# Mutating a nanobody against a Sphingomonadales chemotaxis protein

Our target is a chemotaxis protein from Sphingomonadales: MSAPAISVASPELGEALAGELERASRLLGELAFELGSDETTLRRHLTGLQSIDHVTQIMLNIATVLRAGEGTDQLAGVTLEDVAGRLRASLN

Our starting nanobody, numbered sequentially along its chain: QVQLVESGGGLVQVGGSLRLSCVVSGSDEDLPLIGWYRQAPGKRREMVADILGEGLTFYAGSVKGRFTISRDNAKKTSYLQMNNVKPEDTGVYYCRLENKDSYWGQGTQVTVSS

A model of the two together, with the target as the first chain:
Amino acid sequence: MSAPAISVASPELGEALAGELERASRLLGELAFELGSDETTLRRHLTGLQSIDHVTQIMLNIATVLRAGEGTDQLAGVTLEDVAGRLRASLN
Amino acid sequence: QVQLVESGGGLVQVGGSLRLSCVVSGSDEDLPLIGWYRQAPGKRREMVADILGEGLTFYAGSVKGRFTISRDNAKKTSYLQMNNVKPEDTGVYYCRLENKDSYWGQGTQVTVSS
């Protein structure tokens, strides 16, 4: 072969990126805790908490994809249907 | 009419485990946030754990690492798995649903004994 196949990310880089996404998810979880720590203000911040929920799950879904090995269905662990659909479209 | 029914409370020995359930009925909407709270005798009600519709969770520091909140959206049910329980976990545990309004269950008693 005159040129090697180039993968999107190496296993080591994929693991590192997944780790950063998980760290970002934990930081958003800390914000969610602050927004929901008081019974009264939790109701006022529900829309914000739902947004944090969605962003957090997007990041965790991407982390799962980055950790999936070659020769597997890399999208098998994606739980959000809209995310799975967009990722499949991008891979075609 | 929205109703929340907790179950699974009871007596548990220090270091033991207990699983609480909260079944939500009477809501046609998604369940945006389900929470577990507790109240010990003579104390204010405190947050234990929250879970949002897509799975984001957060915990009070006193239970982090020992308790796990989960949900089954098809069954409209939340679970609180209590592991390695301590005497300070004794209290009445309440389930809360937060959407356009706040809804509470009647509570289930958890008593940790040595």

Every structure and binding effect here comes from computation, not measurement.

## G55S and R96F

After G55S in CDR2 and R96F in CDR3, the binder is predicted to show a large loss in affinity relative to the starting design, our template. In the template, G55 makes a backbone hydrogen bond to target D53, while R96 bonds to the backbone of target E39 and leans on target L42. Phenylalanine's side chain cannot make that bond, but the variant has no reliable pose, and we cannot separate the mutations.

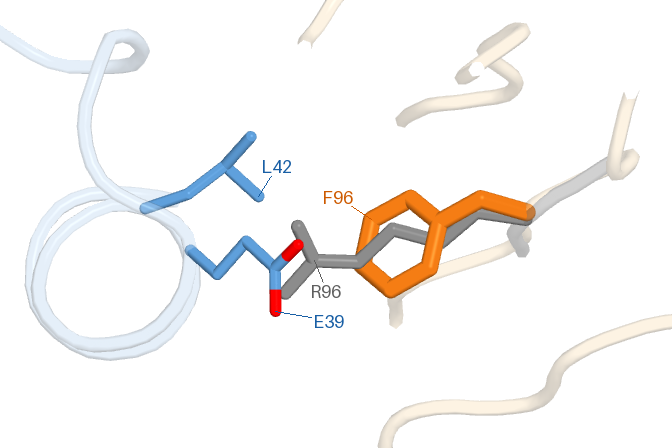
R96F near target E39 and L42, laid onto the template's pose, with the old side chain gray, the new one orange and target residues blue. Dashes in these pictures mark polar contacts in a single prediction; the text follows the consensus of the predictions, so the two can differ.

## E54S and L56R

E54S and L56R, placed in the template's CDR2, shift predicted binding very unfavorably. The binder's E54 hydrogen-bonds to target H54, and its L56 lies against target I52, D53 and T56. Serine may be too short for the first job and arginine too long and polar for the second, though no trustworthy complex emerges to tell us.

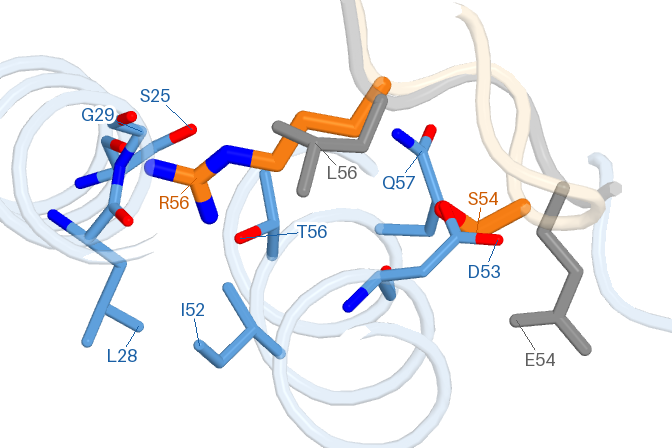
E54S and L56R laid onto the template's pose, near target I52, D53 and T56.

## G53D

The G53D variant loses much of its predicted affinity and finds no convincing pose. The binder's G53 offers a backbone hydrogen bond to target D53. An aspartate here plausibly crowds that approach and sets one negative charge against another.

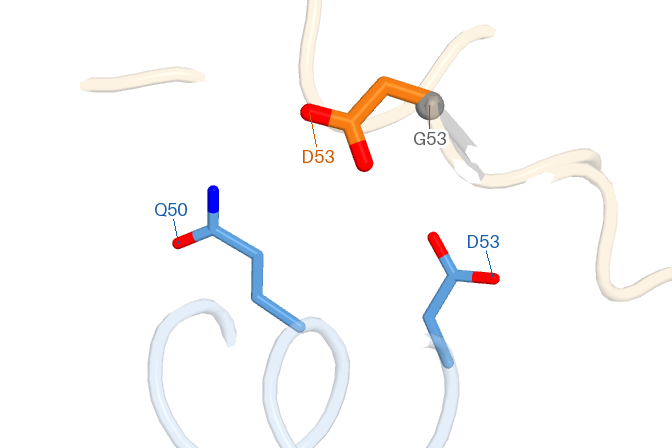
G53D laid onto the template's pose, beside target Q50 and D53.

## P32G and L56R

After P32G and L56R, we expect a steep drop in affinity, and the binding mode becomes uncertain. P32, in the binder's CDR1, rests against target L46 and Q50; glycine removes that ring and probably loosens the loop. L56R has now appeared in both this variant and an earlier poor one, but never alone.

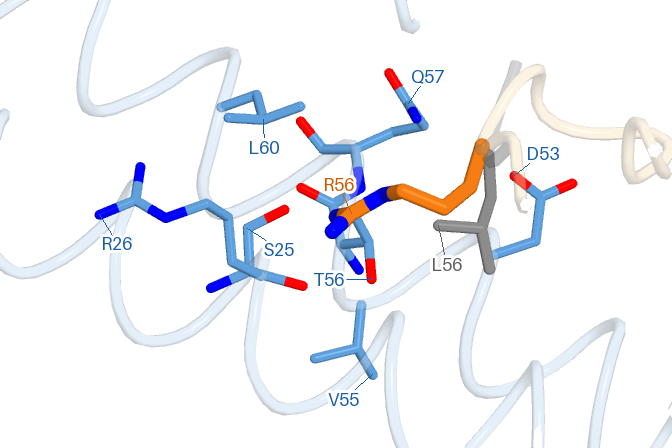
L56R laid onto the template's pose, near target D53, T56 and Q57.

## L52F and R96S

L52F and R96S together move modelled binding sharply in the unfavorable direction, with no dependable pose. The binder's L52, in CDR2, nestles against target L49, Q50 and D53, where a ring may not fit. Serine at binder position 96 likely cannot reach target E39. Either could account for the loss.

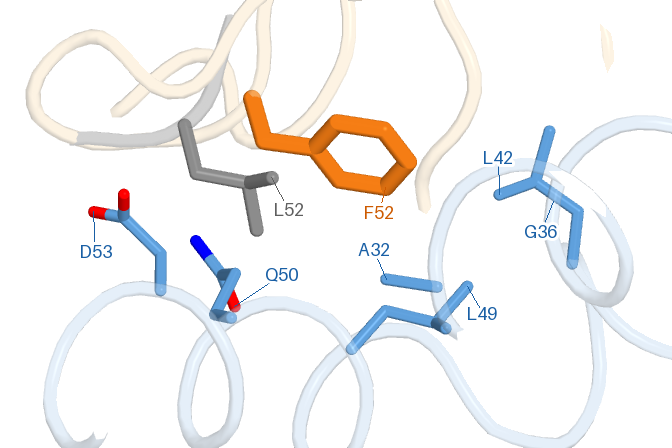
L52F among target L49, Q50 and D53.

## G53A

The G53A variant suffers a large predicted loss of affinity. Now we add only a methyl group, and still no clear complex forms. So charge alone cannot explain G53D. More likely, the binder needs glycine's small size or backbone freedom to bond with target D53.

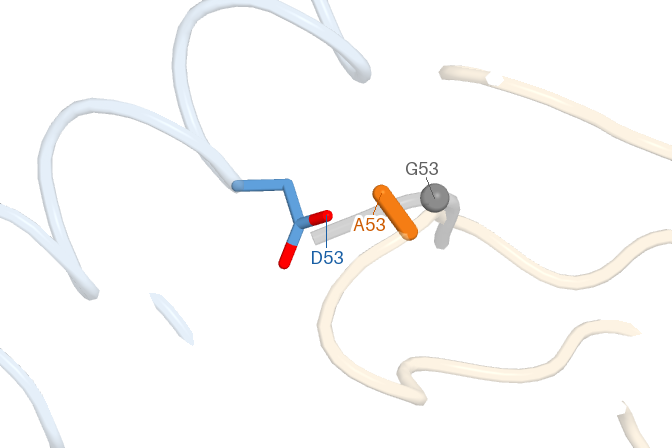
G53A beside target D53.

## F58I

After F58I in CDR2, the binder is predicted to show a gain in affinity over the template. F58 covers target A32, F33 and G36; isoleucine holds on to A32 and F33. Elsewhere, binder M47 loses touch with target F33, and binder R96 comes near the like-charged target R43. These contacts do not explain the gain, though a smaller hydrophobic side chain may sit more easily against the helix. This variant becomes the template.

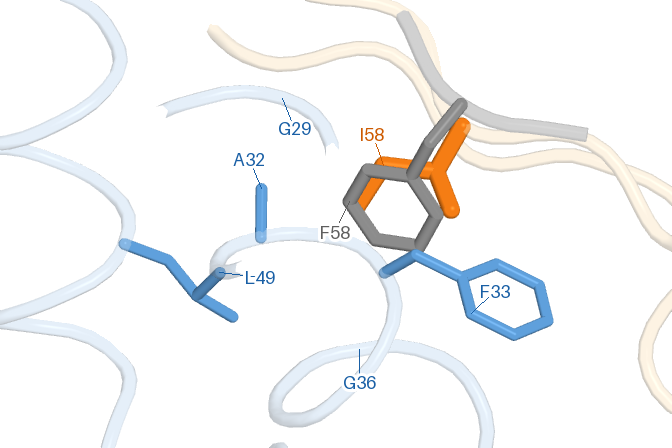
F58I with target A32, F33 and G36.

## Y59R

Y59R, placed in the template, leaves predicted binding about where it was. Tyrosine and arginine alike only graze target F33, so this CDR2 position seems to lie at the rim of the interface. We keep the template with Y59.

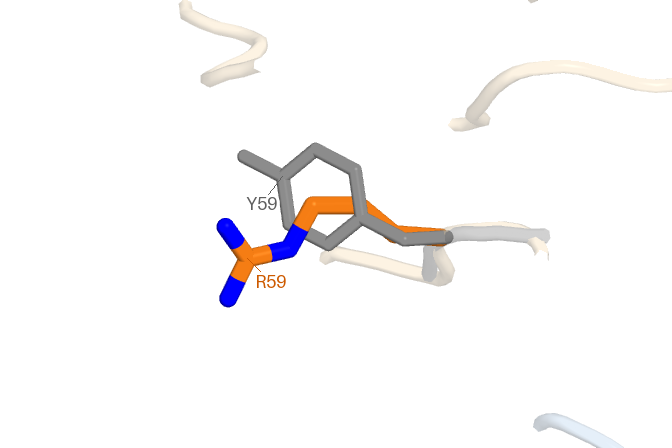
Y59R, with no target residue close enough to draw.

## I58W and Y59L

The variant with I58W and Y59L loses affinity heavily in the prediction, and its pose is unresolved. The binder's I58 sits against target A32 and F33, where isoleucine already outperforms phenylalanine. With position 59 so peripheral, tryptophan's bulk is the likelier cause, although it is not tested alone.

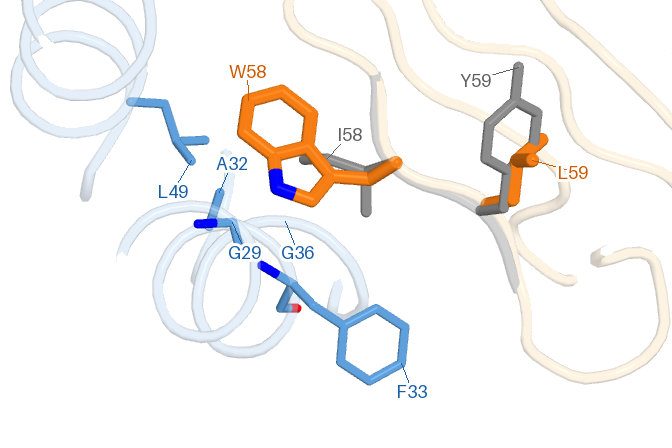
I58W and Y59L laid onto the template's pose, near target A32, F33 and G36.

## D50N and G55Y

After D50N and G55Y, both in CDR2, computed affinity falls far below the template's, with no credible pose. The binder's D50 only brushes target G36 and L42, whereas its G55 bonds through the backbone to target D53. Tyrosine may distort this tight loop, but we cannot rule out the asparagine.

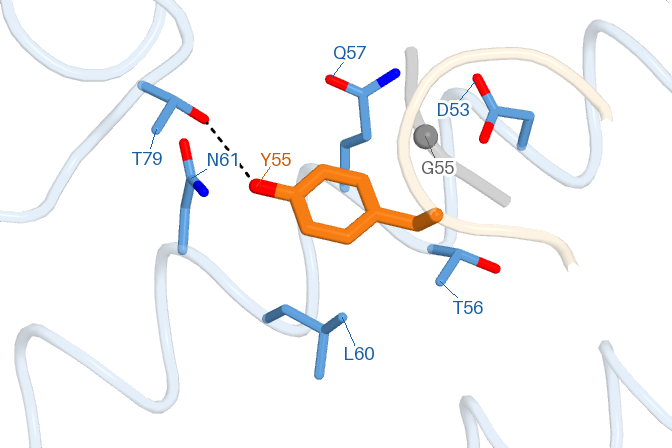
G55Y near target D53, T56 and Q57.

## N99W

N99W, placed in the template's CDR3, shifts predicted binding strongly for the worse. The binder's N99 hardly meets target L46, so lost contacts do not explain this. Perhaps tryptophan clashes or reshapes the loop; the pose is too uncertain to say.

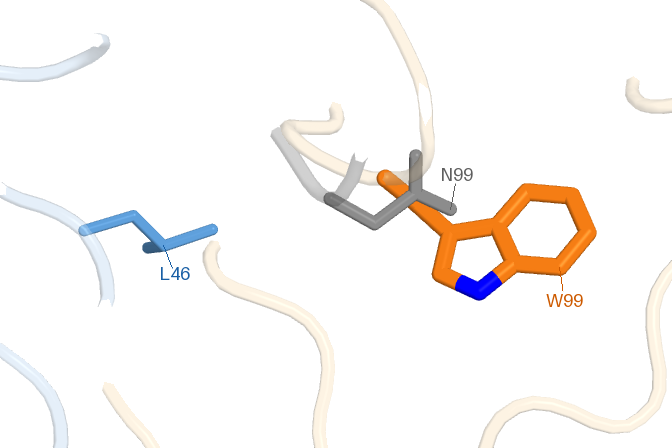
N99W laid onto the template's pose, near target L46.

## D50F and L56S

The variant with D50F and L56S gains predicted affinity. Where the binder's D50 makes only glancing contact, phenylalanine settles against target G36 and L49. That makes chemical sense: glycine leaves room on a helix, and leucine offers a nonpolar partner. Meanwhile, binder S56 gives up leucine's contact with target I52, keeps the backbone bond to target D53, and adds hydrogen bonds to target D53 and Q57.

The neighbors adjust too. Binder M47 meets target F33 again, binder R96 meets target L42 and moves away from target R43, and the backbone of binder K100 bonds to R43. The binder's G55 and S102 lose their bonds to target D53 and R43, respectively. We cannot divide the credit between the mutations, and both join F58I in the template.

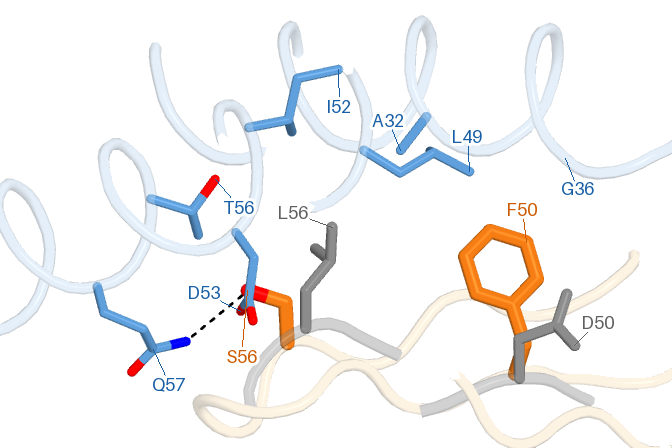
D50F and L56S with target G36, L49, D53 and Q57.

## E54D and S102A

After E54D and S102A, the binder is expected to lose a great deal of affinity, and no well-defined complex appears. Its E54 hydrogen-bonds to target H54 despite lying near the like-charged target D53. Shortening it might break the bond while keeping the repulsion. Binder S102, in CDR3, only skims target R43, but may contribute too.

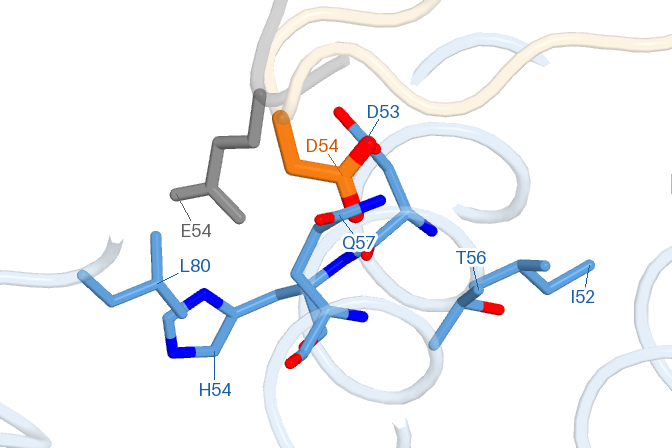
E54D laid onto the template's pose, near target D53 and H54.

## P32I

P32I leaves modelled binding essentially unchanged. Isoleucine contacts target L46 and Q50 just as proline does, so the ring itself appears dispensable. Binder D101 gains a backbone bond to target R43, while binder L33 and E98 lose contact with target L46 and R43, respectively. The template keeps P32.

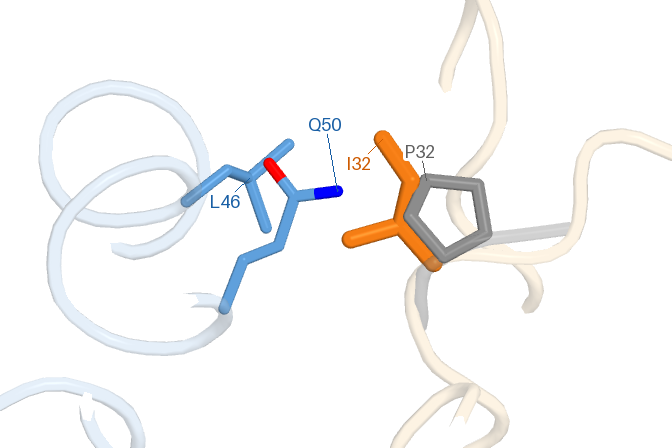
P32I against target L46 and Q50.

## L33N

The L33N variant loses a large part of its predicted affinity and cannot be placed reliably. The binder's L33, in CDR1, lies against target L42 and L46. Asparagine is close in size but polar, which suggests that this leucine patch needs a hydrophobic partner.

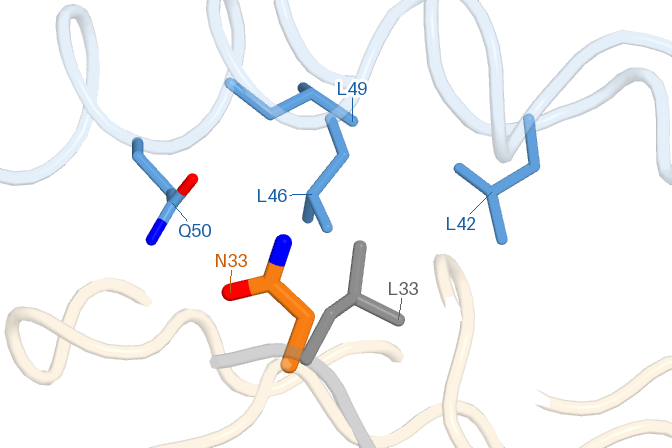
L33N near target L42, L46 and L49.

## L52H

After L52H, we predict a large loss in affinity, again without a settled pose. The binder's L52 touches target L49 and D53. Histidine, like the earlier phenylalanine, puts a flat ring where a branched aliphatic side chain seems to fit, and it adds polarity beside the target's leucine.

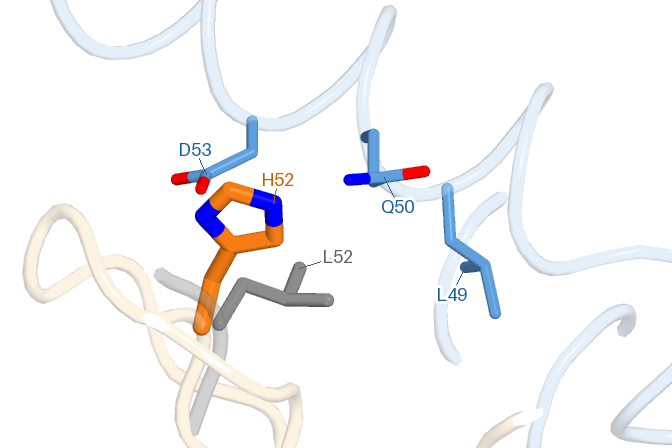
L52H near target L49, Q50 and D53.

## L33W and E98D

L33W and E98D shift computed binding far in the unfavorable direction, leaving the pose in doubt. Both binder positions contact target L42 and L46, and E98, in CDR3, also reaches target R43. Tryptophan may overfill the patch, or aspartate may fall short of it.

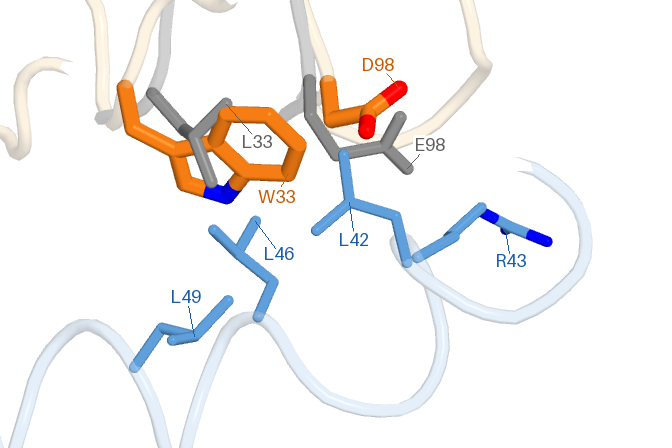
L33W and E98D laid onto the template's pose, near target L42, R43 and L46.

## Y59S

The Y59S variant roughly keeps its predicted affinity. Serine, like tyrosine and arginine, scarcely reaches target F33, which supports our reading of a tolerant rim position. The template keeps Y59.

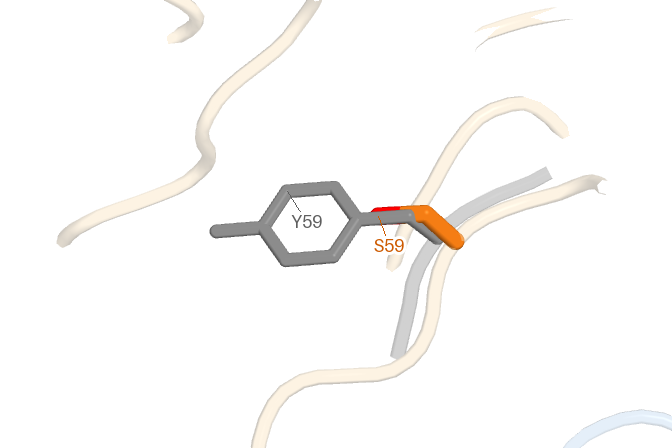
Y59S, with no target residue near enough to draw.

## P32L and F50D

After P32L and F50D, the binder shows a large predicted loss in affinity and no reliable pose. Restoring aspartate removes the ring that meets target G36 and L49. Since binder position 32 accepts isoleucine against target L46 and Q50, we suspect F50D, but leucine there is never tested alone.

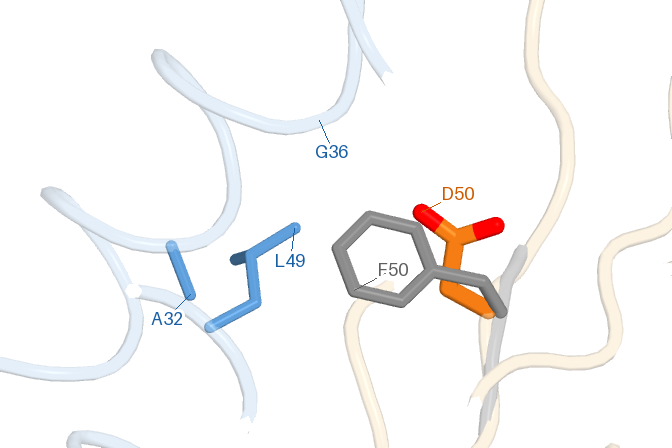
F50D laid onto the template's pose, near target A32, G36 and L49.

## The resulting design

Our best design carries D50F, L56S and F58I: QVQLVESGGGLVQVGGSLRLSCVVSGSDEDLPLIGWYRQAPGKRREMVAFILGEGSTIYAGSVKGRFTISRDNAKKTSYLQMNNVKPEDTGVYYCRLENKDSYWGQGTQVTVSS

It is predicted to bind far better than the starting nanobody, with moderate confidence in the modelled interface.

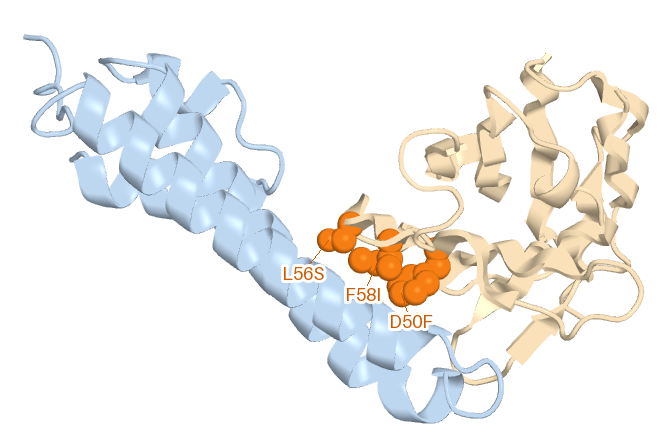
The final complex, with the target pale blue, the binder pale orange and the side chains that differ from the start as orange spheres.

## What this target wants

The predictions favor well-fitted hydrophobic side chains against the target's helices. That means leucine at binder position 33 for target L42 and L46, leucine at 52 for target L49, and isoleucine at 58 for target A32 and F33. Proline or isoleucine serves at binder position 32. Phenylalanine at 50, over target G36 and L49, is favored together with serine at 56.

Around target D53, the predictions favor a compact CDR2 with hydrogen-bonding groups: the binder's G53 backbone, its E54 reaching target H54, and its S56 reaching target D53 and Q57. At the other end, the model has binder Y37, R45, R96 and W104 surrounding target E39, with R45 forming a salt bridge, while binder E98 and K100 meet target R43. These supporting residues are never mutated alone, so their individual worth is unknown.

The predictions argue most clearly against alanine or aspartate at binder position 53, asparagine at 33, histidine at 52 and tryptophan at 99. From paired mutations only, they also caution against arginine at 56, tryptophan at 33 or 58, and replacing E54, G55 or R96. Binder position 59 takes arginine or serine with little predicted effect.